A nanobody against a DUF1871 family protein

The target is a DUF1871 family protein from Actinomycetes: MLPVESIRLLLNEWDPIGVADSVDDEYDCLVWPLLSRLRAGADVDGIRKYLRHEMSDHFGLDSDVDGIAERLVSWWGSR

The starting nanobody, numbered sequentially along its chain, is: EVQLVESGGGLVQPGGSLRLSCAASGFTVSSAEMSWVRQAPGKGLEWIGRILKVGITYYNPSLKSLVTISRDNSKNTLYLQMNSLRAEDTATYYCATEIYDPDYRPTKYWGQGTTVTVSS

Structure prediction before any mutation:
């Protein structure tokens, strides 16, 4: 599975808006920025900071990002 | 070819209302996140709001009570309803979208804009 497809699946499992049953591409705006950060060696704190910023600015949500940030970094390390 | 064409701008009195249209071609409006942005003369860009693919809308908090974004999928058109217009709402209004390639790389598309002038 391509890295971008794995990131998309993880984002849809997380589904902070609750729309993954209706659409599978609502979080696609996050895929390339996340992949770029992971390739650059971002750790959990770096990914958490990016996601917290994007949840607030893009989606208007105050979502818990710790779980998804840990999953993304763990997945990246074990691929 | 992706294109966005805004219309509905013009001269309006303070306190008035106006509905702007953004006709889209080359993609389906419900398949992409779409935004409204404005630029007052001599000023920077100001984000107004966006509509998600699923149909949920988010607005700039300073404008939230004055604007409503909607779409009509049968006409492939995005709308911006503006109420209680003031002189500071004088601007060129643009619709915009991002379309992603298979590698999730975005290309941003803008319309040419439609000008709204609020003046007595």
């Amino acid at each position: 599975m391509l890295p971008v497809e794995s990131i998309r699946l993880l984002l849809n499992e997380w589904d902070p808006i609750g729309v993954a049953d209706s659409v599978d591409d609502e979080y696609d705006c996050l895929v390339w920025p996340l992949l770029s950060r992971l390739r650059a060696g971002a750790d959990v704190d770096g990914i958490r900071k990016y996601l917290r910023h994007e949840m607030s600015d893009h989606f208007g949500l105050d979502s818990d990002v710790d779980g998804i940030a840990e999953r993304l970094v763990s997945w990246w390390g074990s691929r | 070819e992706v294109q966005l064409v805004e219309s509905g701008g013009g001269l309006v009195q303070p306190g008035g209302s106006l509905r702007l249209s953004c006709a889209a071609s080359g993609f389906t409006v419900s398949s992409a996140e779409m935004s409204w942005v404005r630029q007052a003369p001599g000023k920077g860009l100001e984000w107004i709001g966006r509509i998600l693919k699923v149909g949920i809308t988010y607005y700039n908090p300073s404008l939230k009570s004055l604007v409503t974004i909607s779409r009509d999928n049968s006409k492939n058109t995005l709308y911006l309803q503006m109420n209680s217009l003031r002189a500071e709402d004088t601007a060129t209004y643009y619709c915009a979208t991002e379309i992603y390639d298979p590698d999730y790389r975005p290309t941003k598309y803008w319309g040419q804009g439609t000008t709204v002038t609020v003046s007595s």

All structures and binding effects here are model predictions, and experiments might show something different.

1. What happens when the binder takes L to K at position 52, V to N at position 54 and I to S at position 56? The candidate is predicted to impair binding, so the starting design remains the incumbent. In CDR2, L52 rests against target E26 and F59, V54 meets target V19, and I56 grazes target I17 and V19. The candidate cannot be placed reliably, but three polar replacements probably suit this largely hydrophobic patch poorly.

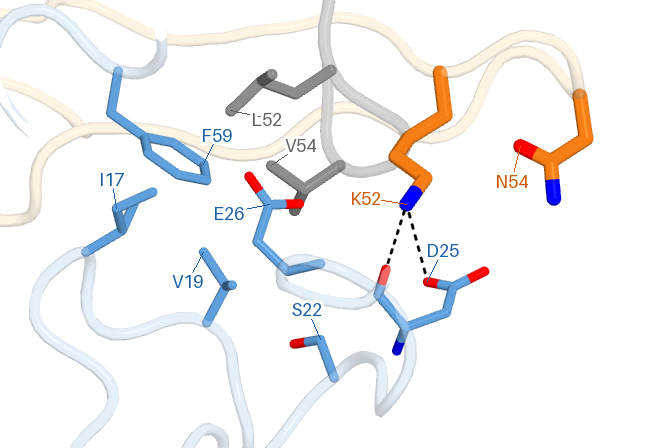
L to K at position 52 and V to N at position 54 near target V19, E26 and F59, with old side chains gray, new ones orange and target residues blue. Only one of the repeated predictions is pictured each time, with dashes for its possible hydrogen bonds; the text follows the consensus of the predictions, so the two can differ.

2. How does CDR3 respond to Y to V at position 100 and Y to R at position 104? The result is a predicted loss. Binder Y100 lies against target C29, while Y104 spans target V4, R8, D28 and V31 and hydrogen bonds to R8. No dependable binding geometry emerges afterward. Valine may fall short of C29, and arginine may be repelled by R8.

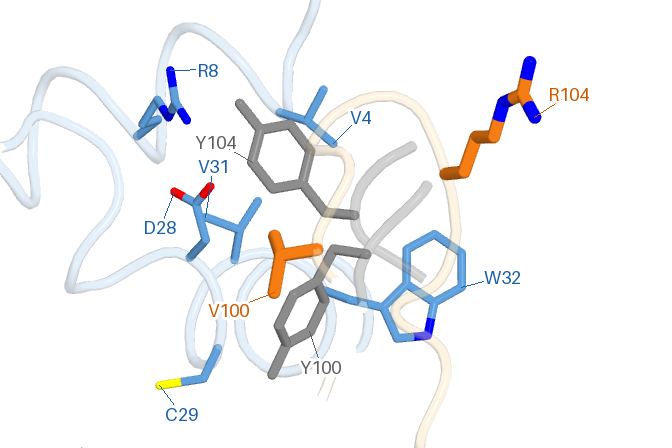
Y to V at position 100 and Y to R at position 104, overlaid on the incumbent's pose near target R8, D28 and C29.

3. What does K to N at position 53 do on its own? It is predicted to destabilize the complex. Binder K53 lies along target D25 and E26, forming a salt bridge with D25 and a hydrogen bond to its backbone. The new contacts are uncertain, but short, neutral asparagine cannot make that salt bridge, a likely cost on this acidic loop.

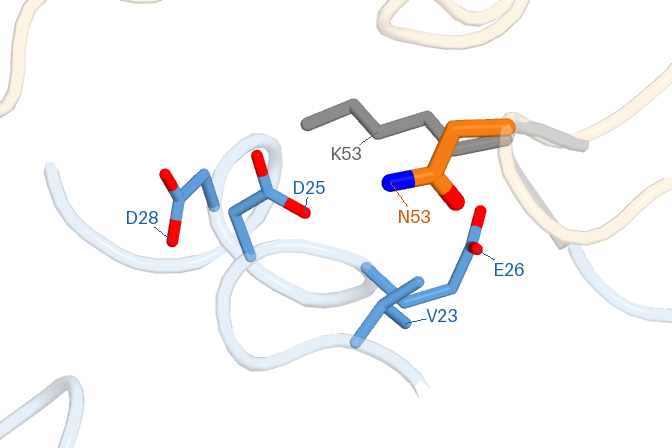
K to N at position 53, overlaid on the incumbent's pose beside target D25 and E26.

4. What comes of Y to R at position 100, Y to F at position 104 and R to S at position 105? Together they give a predicted loss, with no well-defined complex. Phenylalanine keeps the ring of binder Y104 but lacks its hydroxyl, arginine replaces the ring against target C29, and serine probably cannot cover target W32 as binder R105 does. Any of these could be responsible.

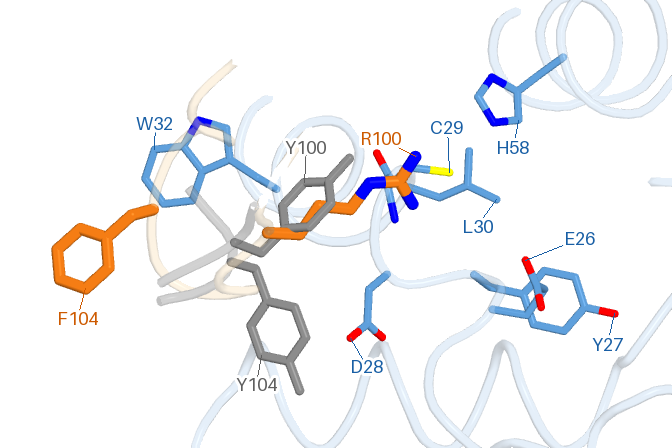
Y to R at position 100 and Y to F at position 104, superimposed on the incumbent's pose near target D28, C29 and W32.

5. How does L to H at position 52 fare? This substitution is predicted to impair binding. Leucine offers a nonpolar surface to target F59 and also touches target E26. Where histidine would settle is unclear, but its flat, more polar ring is plausibly a poorer fit between them.

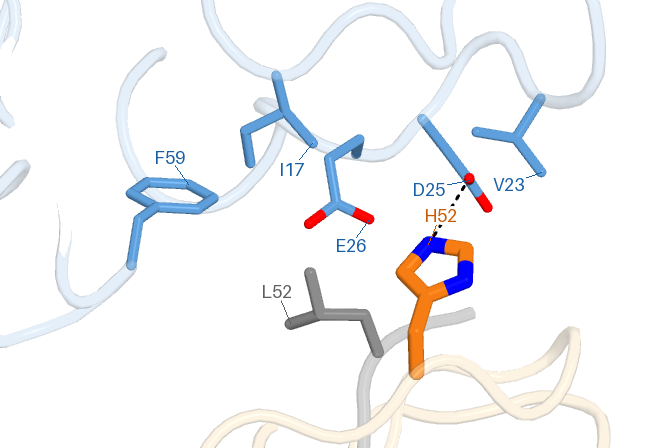
L to H at position 52, with target I17, E26 and F59.

6. What follows from Y to I at position 104 and R to F at position 105? The pair is predicted to destabilize the complex, and its placement is unresolved. Isoleucine lacks the broad ring that binder Y104 spreads over target V4, R8, D28 and V31. Phenylalanine could in principle replace binder R105 against target W32, but its own effect cannot be separated here.

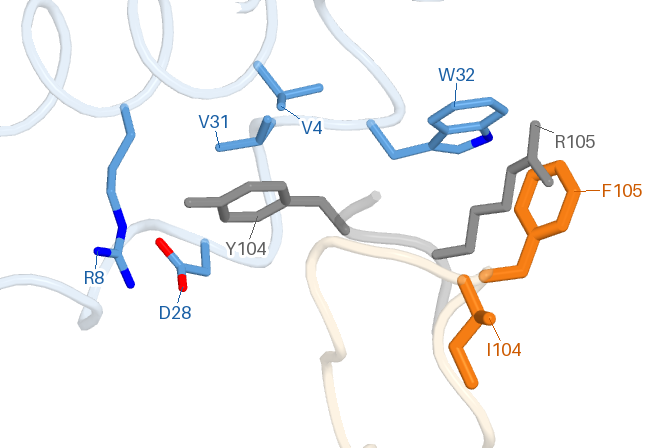
Y to I at position 104 and R to F at position 105, overlaid on the incumbent's pose near target R8, V31 and W32.

7. What about E to R at position 33, V to Y at position 54 and Y to T at position 58? The combination brings a predicted loss, leaving the starting design in place. In CDR1, E33 sits near the like-charged target E26 but also hydrogen bonds to target H58. Arginine might remove the repulsion at the cost of that bond, tyrosine might crowd target V19, and threonine shortens the reach toward target F59 and G60. Without a reliable geometry, these remain guesses.

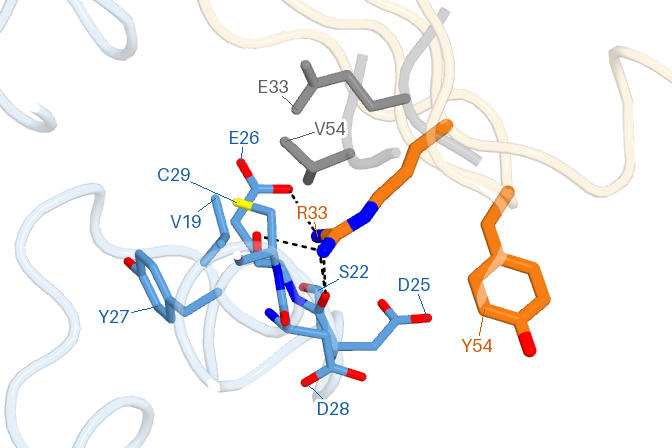
E to R at position 33 and V to Y at position 54, with target V19, D25 and E26.

8. What is the effect of Y to V at position 58 and D to W at position 103? It is a large predicted gain, and this candidate becomes the incumbent. Binder Y58 hydrogen bonds to the backbone of target F59 and covers F59 and G60; valine gives up the bond and nestles against target H58 and F59. Binder L52 also loses contact with target E26. Like the aspartate before it, binder W103 only brushes target V4 and W32, although its ring may suit those hydrophobic neighbors better. The contacts do not explain so large a gain, and neither substitution can be credited alone.

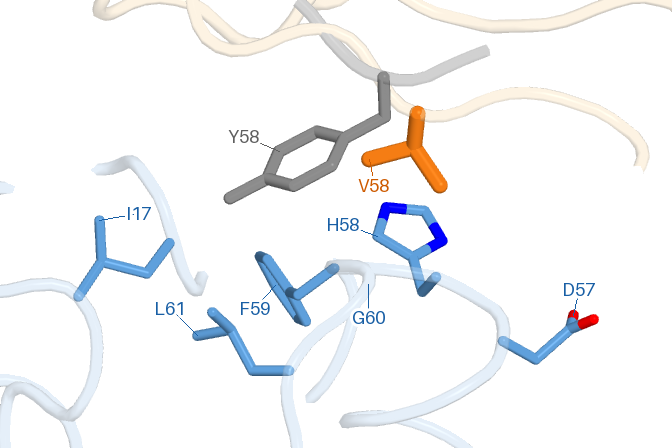
Y to V at position 58, beside target H58, F59 and G60.

9. Does P to D at position 102 make a difference? It is predicted to stabilize the complex and is carried forward. This CDR3 position only grazes target V4 with either residue, so direct contacts offer no explanation. Removing proline's backbone constraint may let the loop settle more favorably.

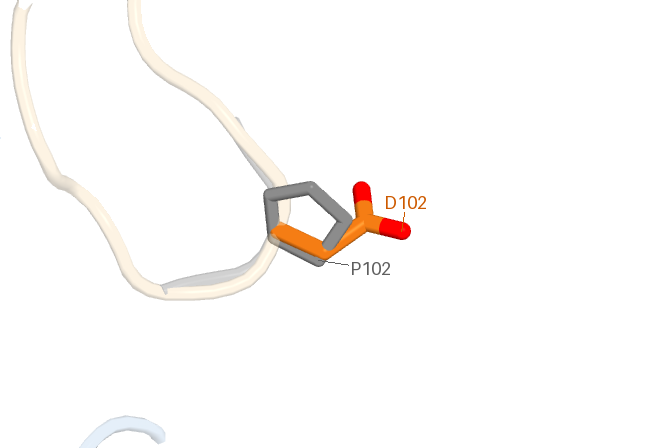
P to D at position 102, with no target residue close enough to be drawn.

10. How do K to M at position 53 and V to M at position 58 compare with the incumbent? They are predicted to impair binding. Binder M53 still lies along target D25 and E26 and keeps the backbone hydrogen bond to E26, but the salt bridge and hydrogen bond to D25 disappear. Binder M58 meets target F59 as valine does. Elsewhere, binder R50 loses its bond to the backbone of target D57, while binder L52 and Y100 pick up target E26 and D28, respectively. Together with the asparagine result, this suggests that lysine's charge matters.

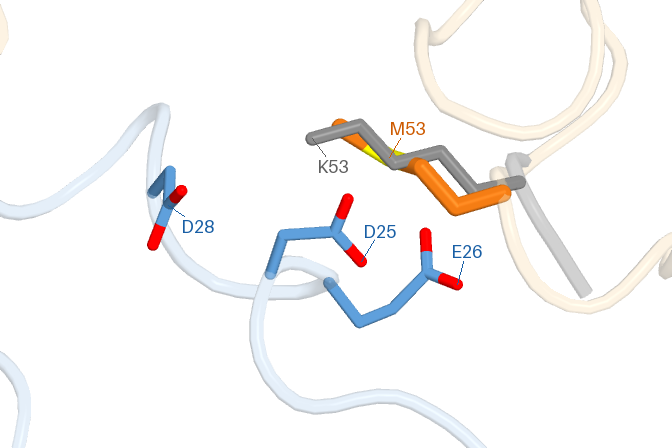
K to M at position 53, with target D25, E26 and D28.

11. Where do R to K at position 50 and L to F at position 52 lead? They lead to a large predicted loss, with no trustworthy placement. Binder R50 leans on target H58 and hydrogen bonds to the backbones of target D57 and H58. Lysine keeps the charge but may be unable to bridge both sites as arginine's forked tip does. Phenylalanine may also be too bulky where binder L52 meets target F59.

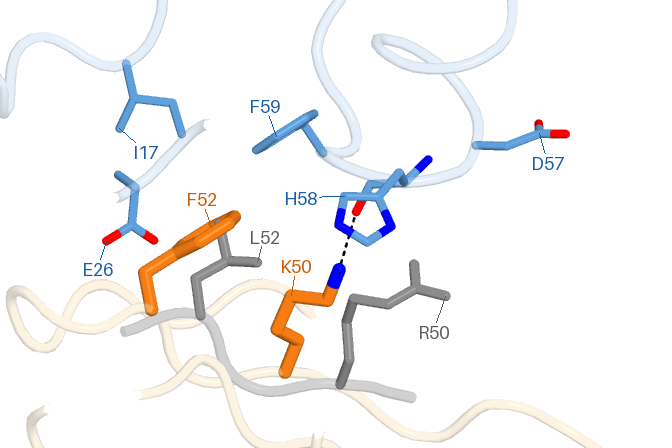
R to K at position 50 and L to F at position 52, near target D57, H58 and F59.

12. What results from A to S at position 32, T to P at position 57 and K to S at position 108? The set is predicted to improve binding, and all three join the incumbent. None of these positions, one in each CDR, touches the target consistently before or after. Binder Y104 even loses its contact with target E5 and its hydrogen bond to target R8. The contacts leave the gain unexplained, though an effect on loop shape is possible.

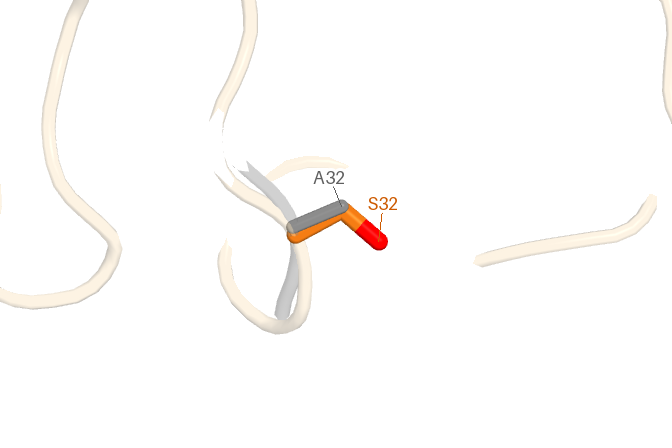
A to S at position 32, with no target residue near enough to appear.

13. How does the binder take R to Q at position 50, V to F at position 54 and Y to Q at position 104? The candidate is predicted to destabilize the complex greatly and finds no convincing position on the target. Glutamines replace both the arginine bonded to target D57 and H58 and the ring covering target V4, R8, D28 and V31. Phenylalanine adds bulk where valine fits against target V19 and E26. Several anchors may be failing at once.

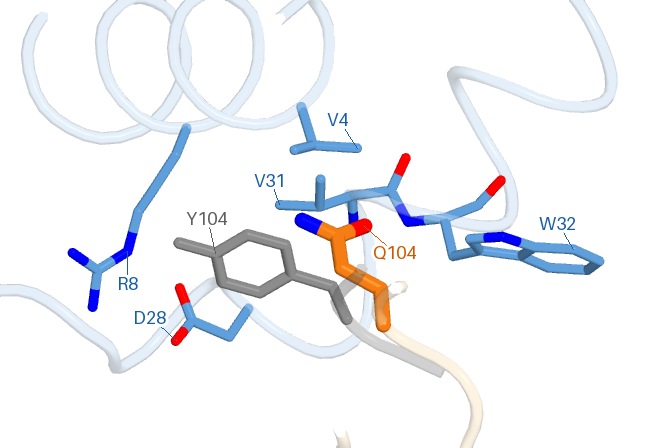
Y to Q at position 104, superimposed on the incumbent's pose near target V4, R8, D28 and V31.

14. What does Y to F at position 100 bring? Predicted binding is essentially unchanged, and the incumbent keeps its tyrosine. Either ring rests on target C29, and binder Y104 regains contact with target E5 in the candidate. The hydroxyl at position 100 therefore seems dispensable.

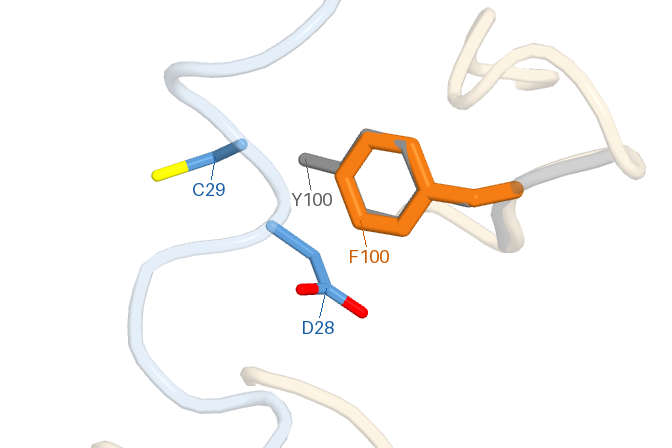
Y to F at position 100, beside target D28 and C29.

15. How do D to E at position 102 and R to P at position 105 play out? A large predicted loss follows. The longer glutamate brings its negative charge close to target E5. Proline still touches target W32, but neighboring binder Y104 loses its hold on target V4, R8 and D28, perhaps because the loop is reshaped. New contacts from binder K53, Y100 and W103 to target V23, D28 and L2, respectively, apparently do not compensate.

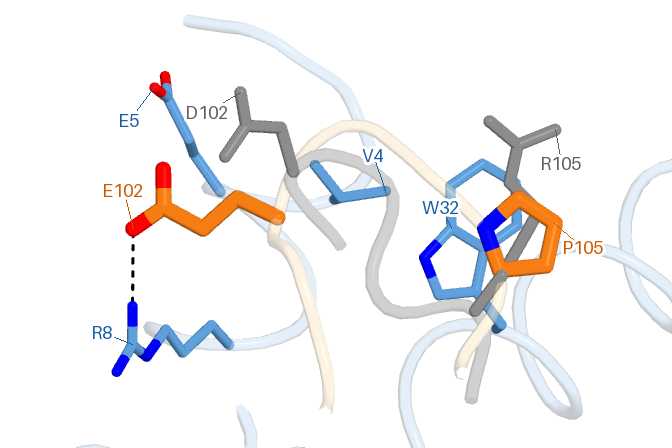
D to E at position 102 and R to P at position 105, with target V4, E5, R8 and W32.

16. What happens with V to I at position 54 and Y to V at position 104? The pair is predicted to impair binding severely, so the incumbent stands. Binder I54 keeps its contact with target V19 and its backbone bond to target E26, and both it and binder K53 now reach target V23. Binder V104 loses the whole patch that tyrosine covers and merely skims target W32, while binder R105 comes away from W32. These losses point to position 104 as the likelier cause.

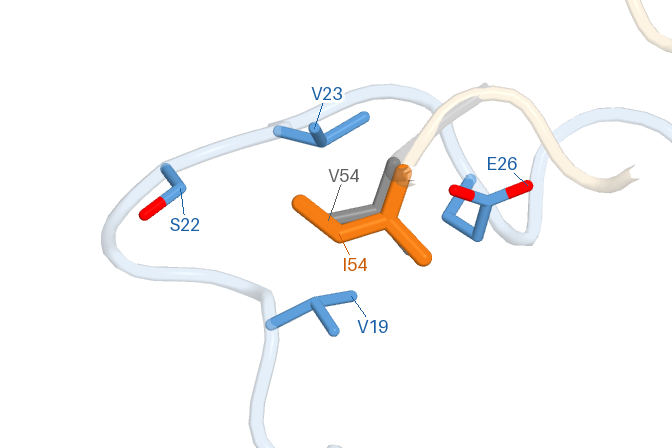
V to I at position 54, near target V19, V23 and E26.

The best design overall is candidate 12, a large predicted gain over the start with a confidently modelled interface. It carries S32, P57, V58, D102, W103 and S108: EVQLVESGGGLVQPGGSLRLSCAASGFTVSSSEMSWVRQAPGKGLEWIGRILKVGIPVYNPSLKSLVTISRDNSKNTLYLQMNSLRAEDTATYYCATEIYDDWYRPTSYWGQGTTVTVSS

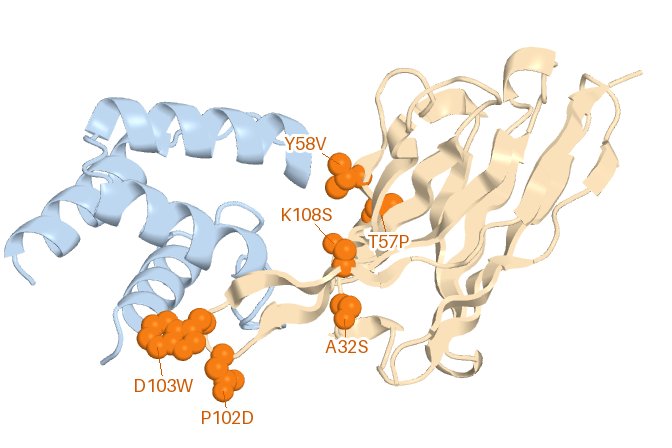
The whole final complex, with the target pale blue, the binder pale orange and side chains that differ from the start as orange spheres.

What does this target want from a binder? In CDR2, the predictions favor arginine at position 50 for the backbone of target D57 and H58, and lysine at 53 for target D25. Modest aliphatic side chains at 52, 54 and 58 suit the surface around target V19 and F59. In CDR1, E33 retains its hydrogen bond to target H58.

In CDR3, they favor an aromatic ring at 100 against target C29, tyrosine at 104 across target V4, R8, D28 and V31, and arginine at 105 on target W32. Binder W103 rests on target V4 and W32 in the final model, though its predicted benefit is seen only together with V58. Positions with little or no contact can also yield predicted gains.

The predictions disfavor neutral residues at 53 and histidine at 52. Every candidate replacing binder R50, V54, Y104 or R105 is also a predicted loss, as is the one extending an acid toward target E5, but those warnings rest on substitutions made in combination.